The target is phosphonoacetate hydrolase from Rhodobacterales, or possibly one domain of it. Its site spans helix, strand and loop, and mixes hydrophobic side chains with acidic ones.

Target sequence: MTWGTLMSRAHGMCEFCGGMDDCLPVEVEGAGEILVCAICDSDPPVEHWRCLESAARSEVPEVQVAVWRKLGEIEAPWAEKIRSGMALSPEAQALV

Starting design, a 63-residue minibinder: GQAKNPYYIIYTIKLFIKENMRTFKAKVDRAIKRTGESREEAIKNVIILMLYKLRYLIKILLN

Predicted starting complex, target first:
């Protein structure tokens, strides 16, 4: 996927948090690329990831897989609550 | 949102452009480091990202 196609899908925004701060493509193993801002790509504190409540509602399979995996790495009741409420597309379900 | 007067809109856009030009080299260097792409490609992609941000800013300011 080219940068241009990725930016158009993401509207130039981070597909995790919606931020616009120095976004770059990030590979999601097995799924493809998503657009991620410098803040989300900087190994932020666990509490930062509460922003994934919104991203968990994405219809983009690559985003769904990335959010699902990120939330699975977090040992917290709020992360599991978000993750358990996700409606994964067939494409994303096959990859998780 | 509250309607913005034209001088505020122009001033805000000028500040956006000035800040992004000030940090342009750093943004390109980071893109090269993280993606392994050429400097030429990184410059193009950083500019495209700036244009998306500007479009969003203009949309907010005119709404």
């Amino acid at each position: 996927m080219t940068w241009g196609t990725l930016m158009s899908r993401a509207h130039g925004m981070c597909e995790f948090c919606g931020g616009m701060d120095d976004c770059l493509p990030v590979e999601v193993e097995g799924a493809g690329e998503i657009l991620v801002c410098a803040i989300c790509d900087s190994d932020p504190p666990v509490e930062h990831w509460r922003c994934l409540e919104s991203a968990a509602r994405s219809e983009v399979p690559e985003v769904q897989v990335a959010v699902w995996r990120k939330l699975g790495e977090i040992e917290a009741p709020w992360a599991e609550k978000i993750r358990s409420g996700m409606a994964l597309s067939p494409e994303a379900q096959a990859l998780v | 949102g509250q309607a913005k007067n034209p001088y505020y809109i122009i001033y805000t856009i000028k500040l956006f452009i000035k800040e992004n030009m000030r940090t342009f080299k750093a943004k390109v260097d980071r893109a090269i480091k993280r993606t392994g792409e050429s400097r030429e490609e990184a410059i193009k992609n950083v500019i495209i990202l700036m244009l998306y941000k500007l479009r969003y800013l203009i949309k907010i300011l005119l709404n």

The binder's first helix faces target Asp22, Leu24 and Asp41, while its second lies along target Trp3, Met7, His11, Gly12 and Met20. All structures and binding changes here are computed, and none has been checked by experiment. Each variant carries mutations in the binder and is compared with the working design, the best so far.

What does Arg30Gln + Arg34Met + Leu49Met do to the starting design?

Result: Predicted binding is much weaker, and the variant cannot be placed reliably. Both arginines formed salt bridges with target Asp41, which neutral replacements cannot do. That is a likely cost, though the change at binder Leu49 may contribute.

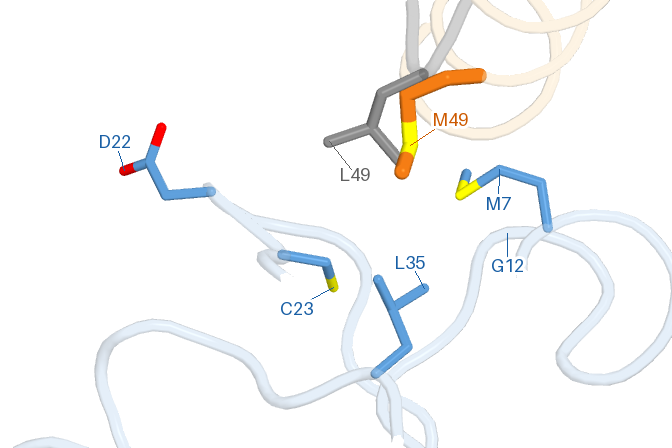
Leu49Met beside target Met7, Gly12, Asp22 and Cys23, with the old side chain gray, the new one orange and target residues blue. Only one of the repeated predictions is pictured each time, with dashes for its possible hydrogen bonds; the text goes by what most predictions agree on, which may be fewer bonds.

How does Glu37Val + Leu49Val fare?

Result: Predicted binding is far weaker, with no dependable pose. Valine cannot replace the hydrogen bond from the binder's loop residue Glu37 to target Trp3, and it may reach target Met7 and Cys23 less well than Leu49 did.

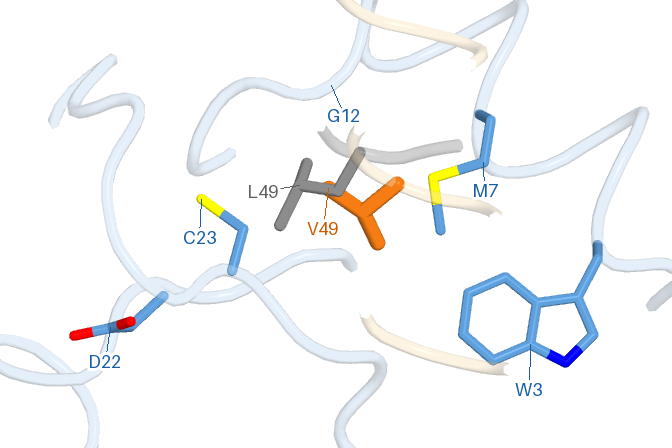
Leu49Val near target Trp3, Met7 and Cys23.

What follows from Arg34Asn + Tyr52Ser?

Result: Much weaker binding is predicted, and the placement is uncertain. Asparagine removes a charge facing target Asp41, while serine removes the ring that lay against target Met7, His11 and Gly12. Either loss could matter.

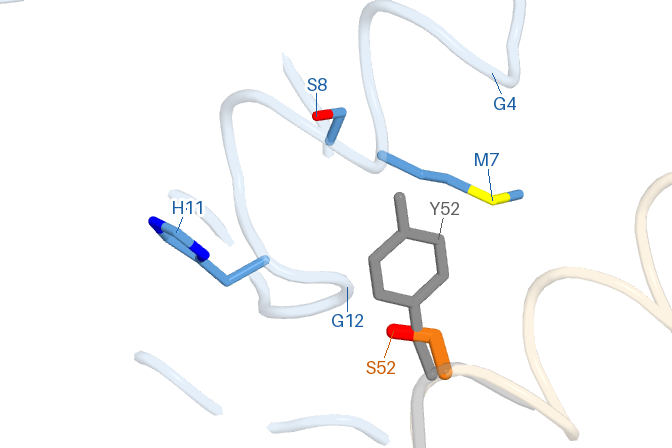
Tyr52Ser, overlaid on the earlier pose, with target Met7, His11 and Gly12.

And Ala31Leu + Tyr52Trp + Tyr56Asp?

Result: Predicted binding is far weaker, with no clear pose. Larger side chains at binder positions 31 and 52 may crowd the interface, and aspartate puts a charge where Tyr56 rested on target Met13 and Met20.

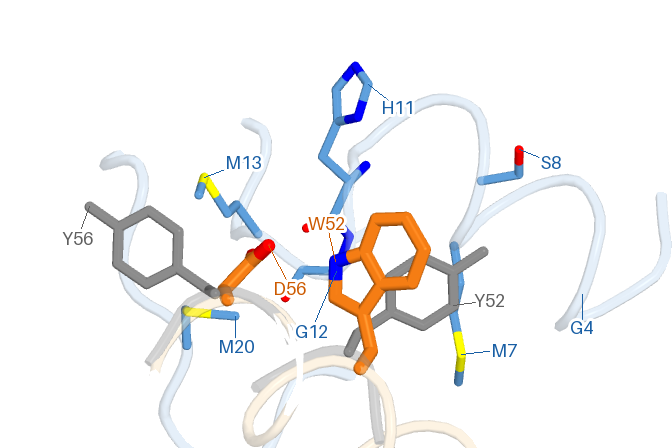
Tyr52Trp + Tyr56Asp, overlaid on the earlier pose, with target Met7, His11, Met13 and Met20.

What happens with Leu49Gln + Arg55Lys?

Result: Predicted binding is weaker. Binder Gln49 hydrogen-bonds to the backbone of target Asp22 and Cys23, while position 55 loses a glancing contact with target His11. Binder Arg30 gains a salt bridge to target Asp22 but loses its backbone bond there and its packing against target Leu24 and Ala38. That rearrangement may outweigh the new polar contacts.

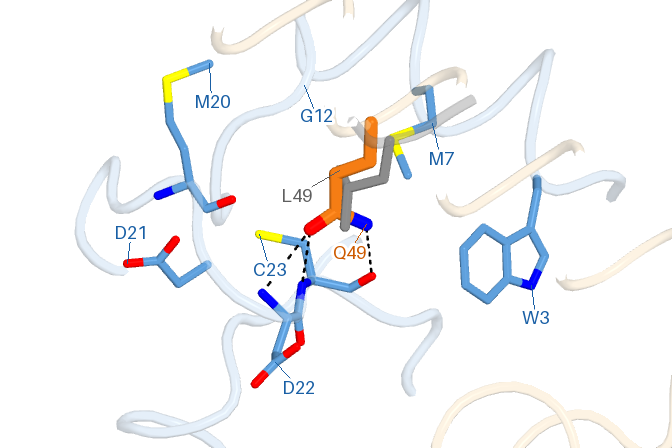
Leu49Gln among target Met7, Asp22 and Cys23.

How about Lys27Arg + Ala42Val + Lys53Glu?

Result: Predicted binding is stronger, and this becomes the working design. Binder Arg27 keeps the salt bridge to target Asp22 and also packs against it, perhaps helped by its broad guanidinium group. Binder Arg30 adds a bridge to the same aspartate, and Ala31 settles against target Leu24. Binder Val42 makes no lasting contact and Glu53 still touches target Met20, but their contributions cannot be separated from that of Arg27.

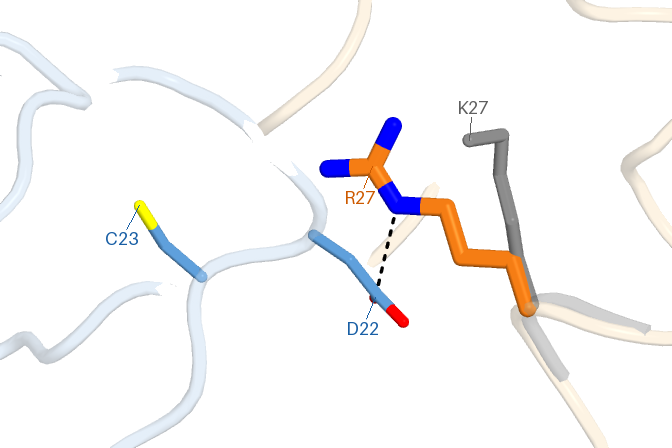
Lys27Arg beside target Asp22 and Cys23.

What does Arg34Phe + Glu53Leu do on this background?

Result: The variant is predicted to bind much more weakly and has no reliable pose. Phenylalanine might still cover target Leu24, but it cannot form the salt bridge to target Asp41. The effect of leucine beside target Met20 is unclear.

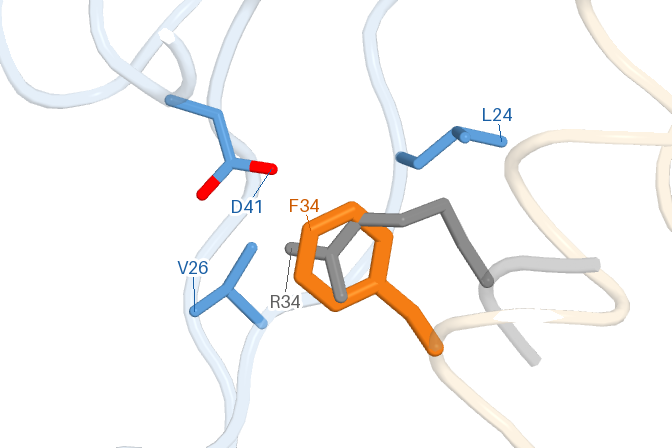
Arg34Phe with target Leu24, Val26 and Asp41.

Where does Arg27Met + Tyr52Ser + Glu53Phe lead?

Result: Predicted binding is far weaker, with the pose unresolved. The binder gives up a charge paired with target Asp22 and the ring covering target Met7 and His11. Tyr52Ser again accompanies a large loss, though never alone.

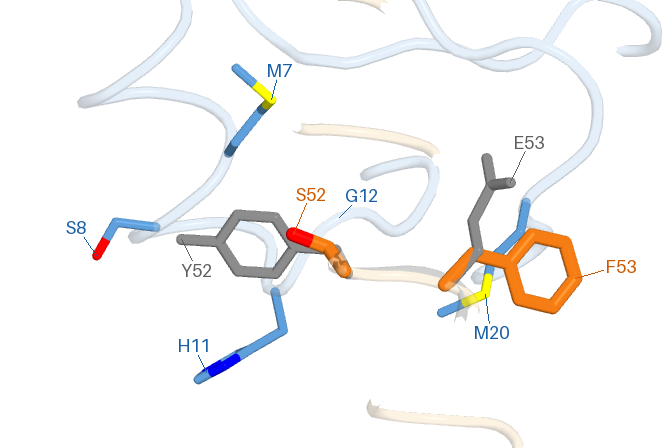
Tyr52Ser + Glu53Phe, overlaid on the earlier pose, with target Met7, His11 and Met20.

What comes of Arg30Leu + Glu41Tyr + Ile48Ser?

Result: Much weaker binding is predicted, and the binder shifts. Its Arg30 bridged target Asp22 and Asp41, whereas Leu30 holds no steady contact, and binder Arg27 loses its salt bridge too. Binder Tyr41 now meets target Trp3 and Ser48 bonds to the backbone of target Gly4, apparently too little compensation.

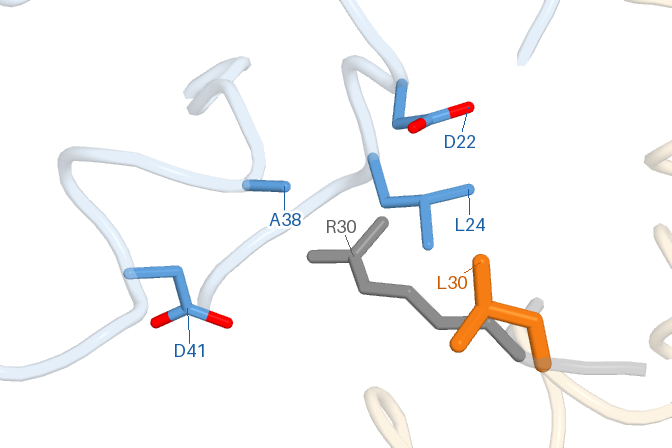
Arg30Leu with target Asp22, Leu24, Ala38 and Asp41.

How does Arg30His + Ile48Trp compare?

Result: Predicted binding is far weaker, and no convincing pose emerges. Histidine is shorter than arginine and mostly neutral, so it probably cannot span target Asp22 and Asp41. Tryptophan may also crowd target Met7, where binder Ile48 packed.

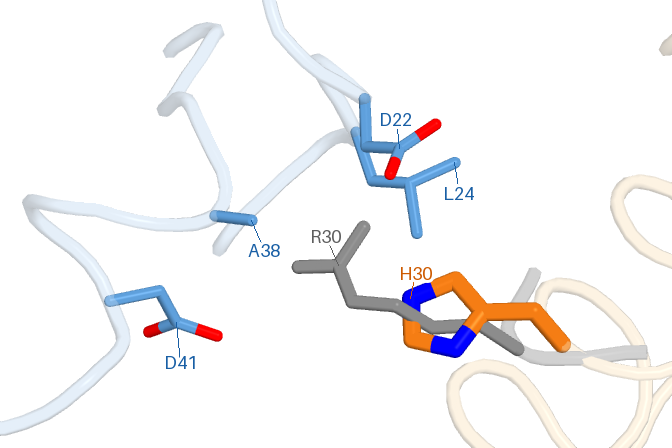
Arg30His with target Asp22, Leu24, Ala38 and Asp41.

What about Arg34Lys + Leu49Gln?

Result: Stronger binding is predicted, and both mutations enter the working design. Binder Lys34 preserves the packing against target Leu24 and the bridge to target Asp41. Binder Gln49 stays on target Met7 and adds a hydrogen bond to the backbone of target Gly12. Target Trp3 gains binder Ala31 as a partner while losing positions 37 and 49. In the earlier Leu49Gln variant, glutamine bonded elsewhere and Arg30 lost contacts, so its value seems to depend on its surroundings.

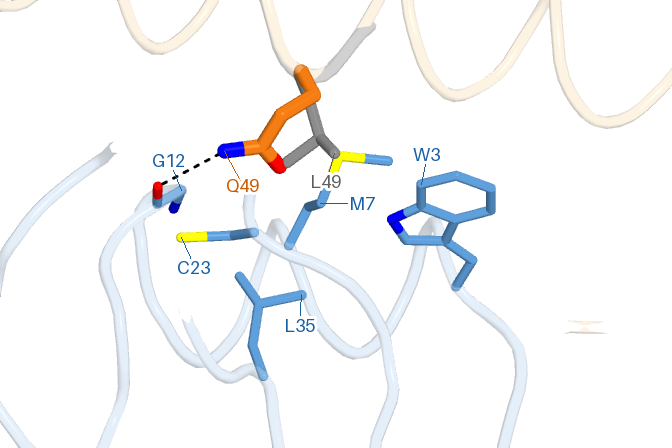
Leu49Gln among target Trp3, Met7, Gly12 and Cys23.

What is the effect of Lys34His + Ile48Leu + Glu53Ser?

Result: Predicted binding is much weaker. Binder His34 trades the bridge to target Asp41 for a backbone bond to target Pro25. Binder Arg27 moves its bridge from target Asp22 to Asp21, and Gln49 moves its bond from target Gly12 to Cys23. Positions 48 and 53 keep their partners, making these polar changes the likelier cause.

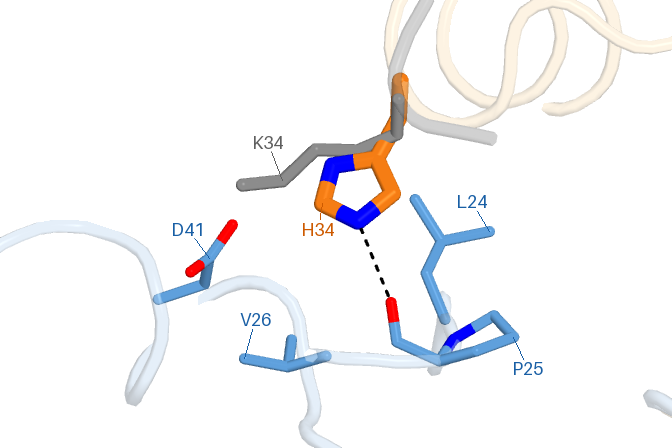
Lys34His with target Leu24, Pro25 and Asp41.

And Arg27Lys + Asp29Glu + Lys34Arg?

Result: Predicted binding is weaker. Binder Arg34 makes the same contacts as lysine, and position 29 stays off the target. Binder Lys27 still touches target Asp22 but bridges to target Asp21 instead, which may explain the decline.

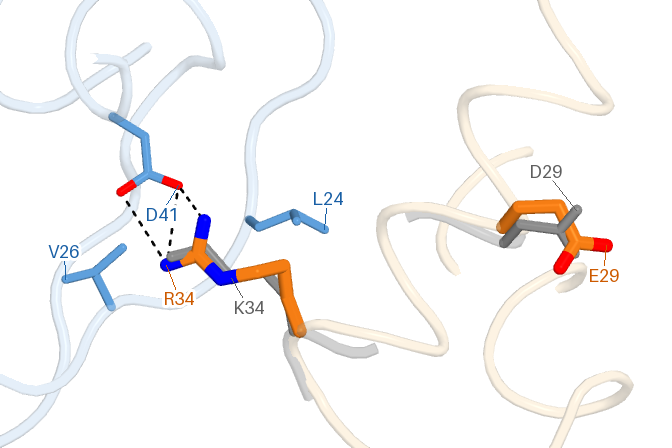
Lys34Arg + Asp29Glu with target Leu24, Val26 and Asp41.

How does Arg27Gln + Ala31Ile + Glu53Asp turn out?

Result: Far weaker binding is predicted, without a trustworthy pose. Glutamine cannot form the salt bridge to target Asp22, isoleucine may overfill the space by target Trp3 and Leu24, and aspartate offers less chain to lay against target Met20.

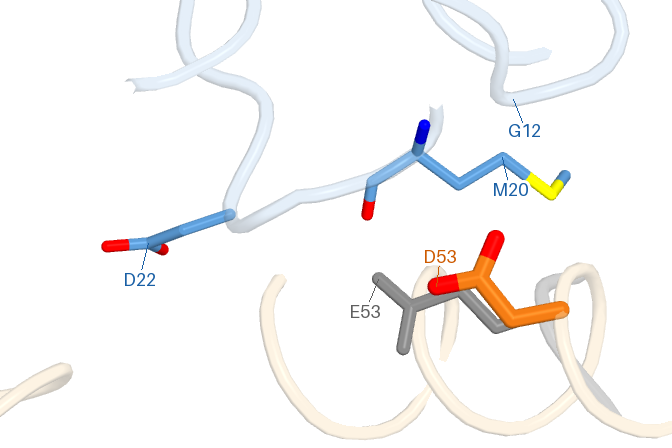
Glu53Asp, overlaid on the earlier pose, with target Gly12, Met20 and Asp22.

What happens with Arg27Lys + Val42Ala + Gln49Leu?

Result: Restoring these starting residues makes predicted binding much weaker. Binder Lys27 only grazes target Asp22, and Leu49 packs against target Gly12 without the hydrogen bond. Binder Ala31 also leaves target Leu24. These losses seem to outweigh the return of binder Glu37 to target Trp3.

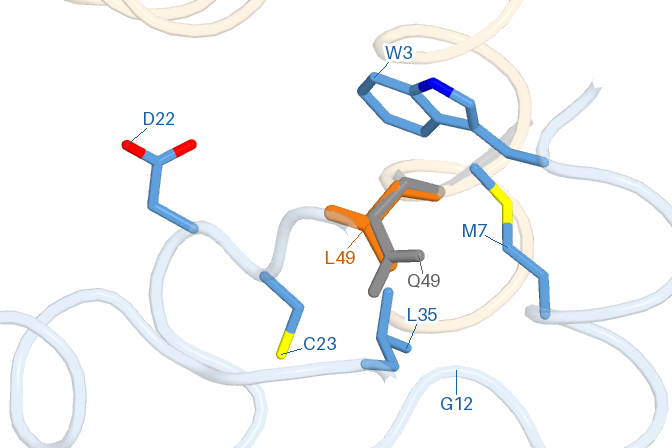
Gln49Leu among target Met7, Gly12 and Cys23.

What does Arg30His + Tyr52His do?

Result: Predicted binding is far weaker, and the pose is uncertain. One histidine probably breaks the link between target Asp22 and Asp41, while the other offers a smaller, more polar ring to target Met7 and His11.

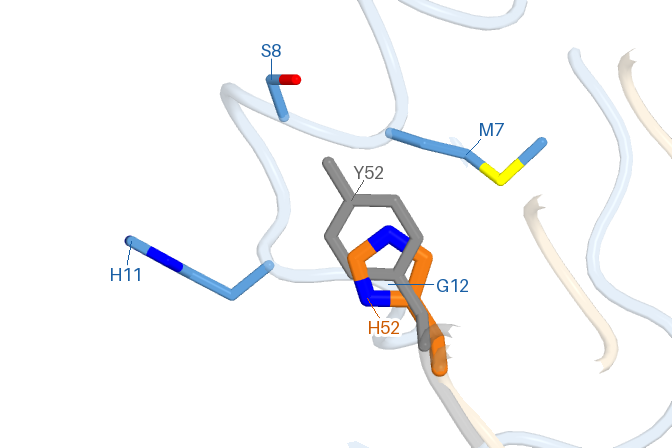
Tyr52His with target Met7, Ser8, His11 and Gly12.

How does Arg30Asn + Tyr52Pro fare?

Result: Much weaker binding is predicted, with no settled placement. Asparagine lacks the reach and charge that served the target's aspartates. Proline removes the ring from target Met7 and may distort the binder's second helix.

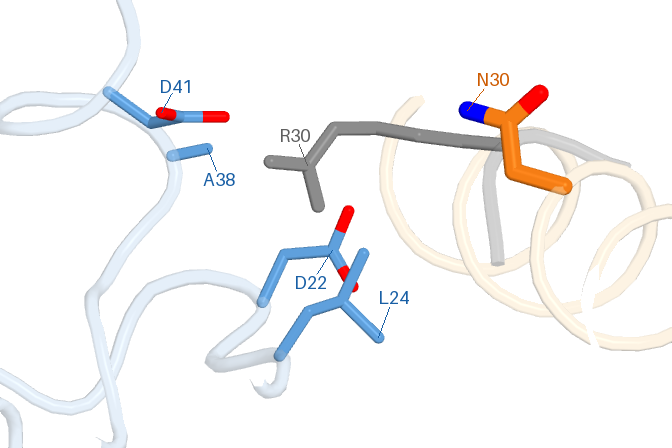
Arg30Asn, overlaid on the earlier pose, with target Asp22, Leu24 and Asp41.

What follows from Ala31Lys + Glu37Lys + Asn45Ser?

Result: Predicted binding is far weaker, and the variant cannot be positioned with confidence. Binder Lys31 brings bulk and charge where alanine fitted against target Trp3 and Leu24, a likely mismatch. Serine may also lose the packing of binder Asn45 against target Trp3 and Met7.

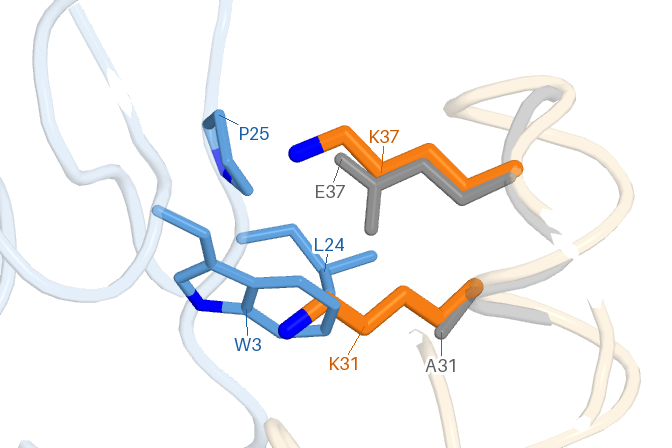
Ala31Lys + Glu37Lys, overlaid on the earlier pose, with target Trp3, Leu24 and Pro25.

The best design overall carries Lys27Arg + Arg34Lys + Ala42Val + Leu49Gln + Lys53Glu. Its predicted binding is much stronger than that of the starting design, and its interface is modelled with confidence.

Final sequence: GQAKNPYYIIYTIKLFIKENMRTFKARVDRAIKKTGESREEVIKNVIIQMLYELRYLIKILLN

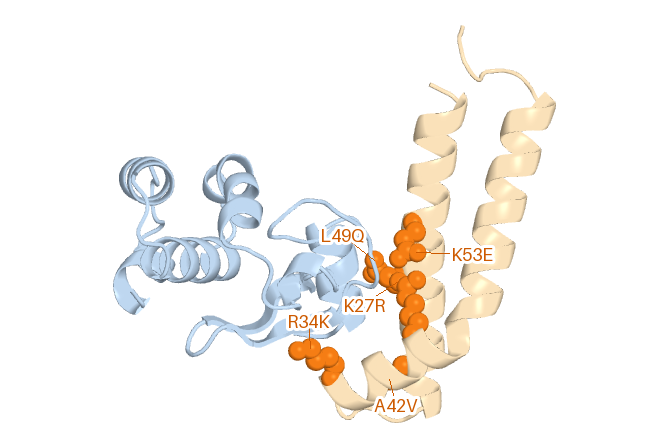
The final complex, with the target pale blue, the binder pale orange and the mutated side chains as orange spheres.

So what does this target want from a binder? On the first helix, the predictions favor long, positive side chains: Arg27 facing target Asp22, Arg30 spanning target Asp22 and Asp41, and lysine or arginine at 34 lying across target Leu24 to reach Asp41. Among them, a small Ala31 fits against target Trp3 and Leu24.

On the second helix, they favor packing around target Met7 by Asn45, Ile48 and Tyr52, with Gln49 where it can bond to the backbone of target Gly12. Binder Val46 meets target Trp3, while Glu53 and Tyr56 cover target Met20.

The predictions argue against removing the charge at binder positions 27, 30 or 34, enlarging Ala31, or replacing Tyr52. Because every variant combines mutations, these preferences are inferences from recurring patterns.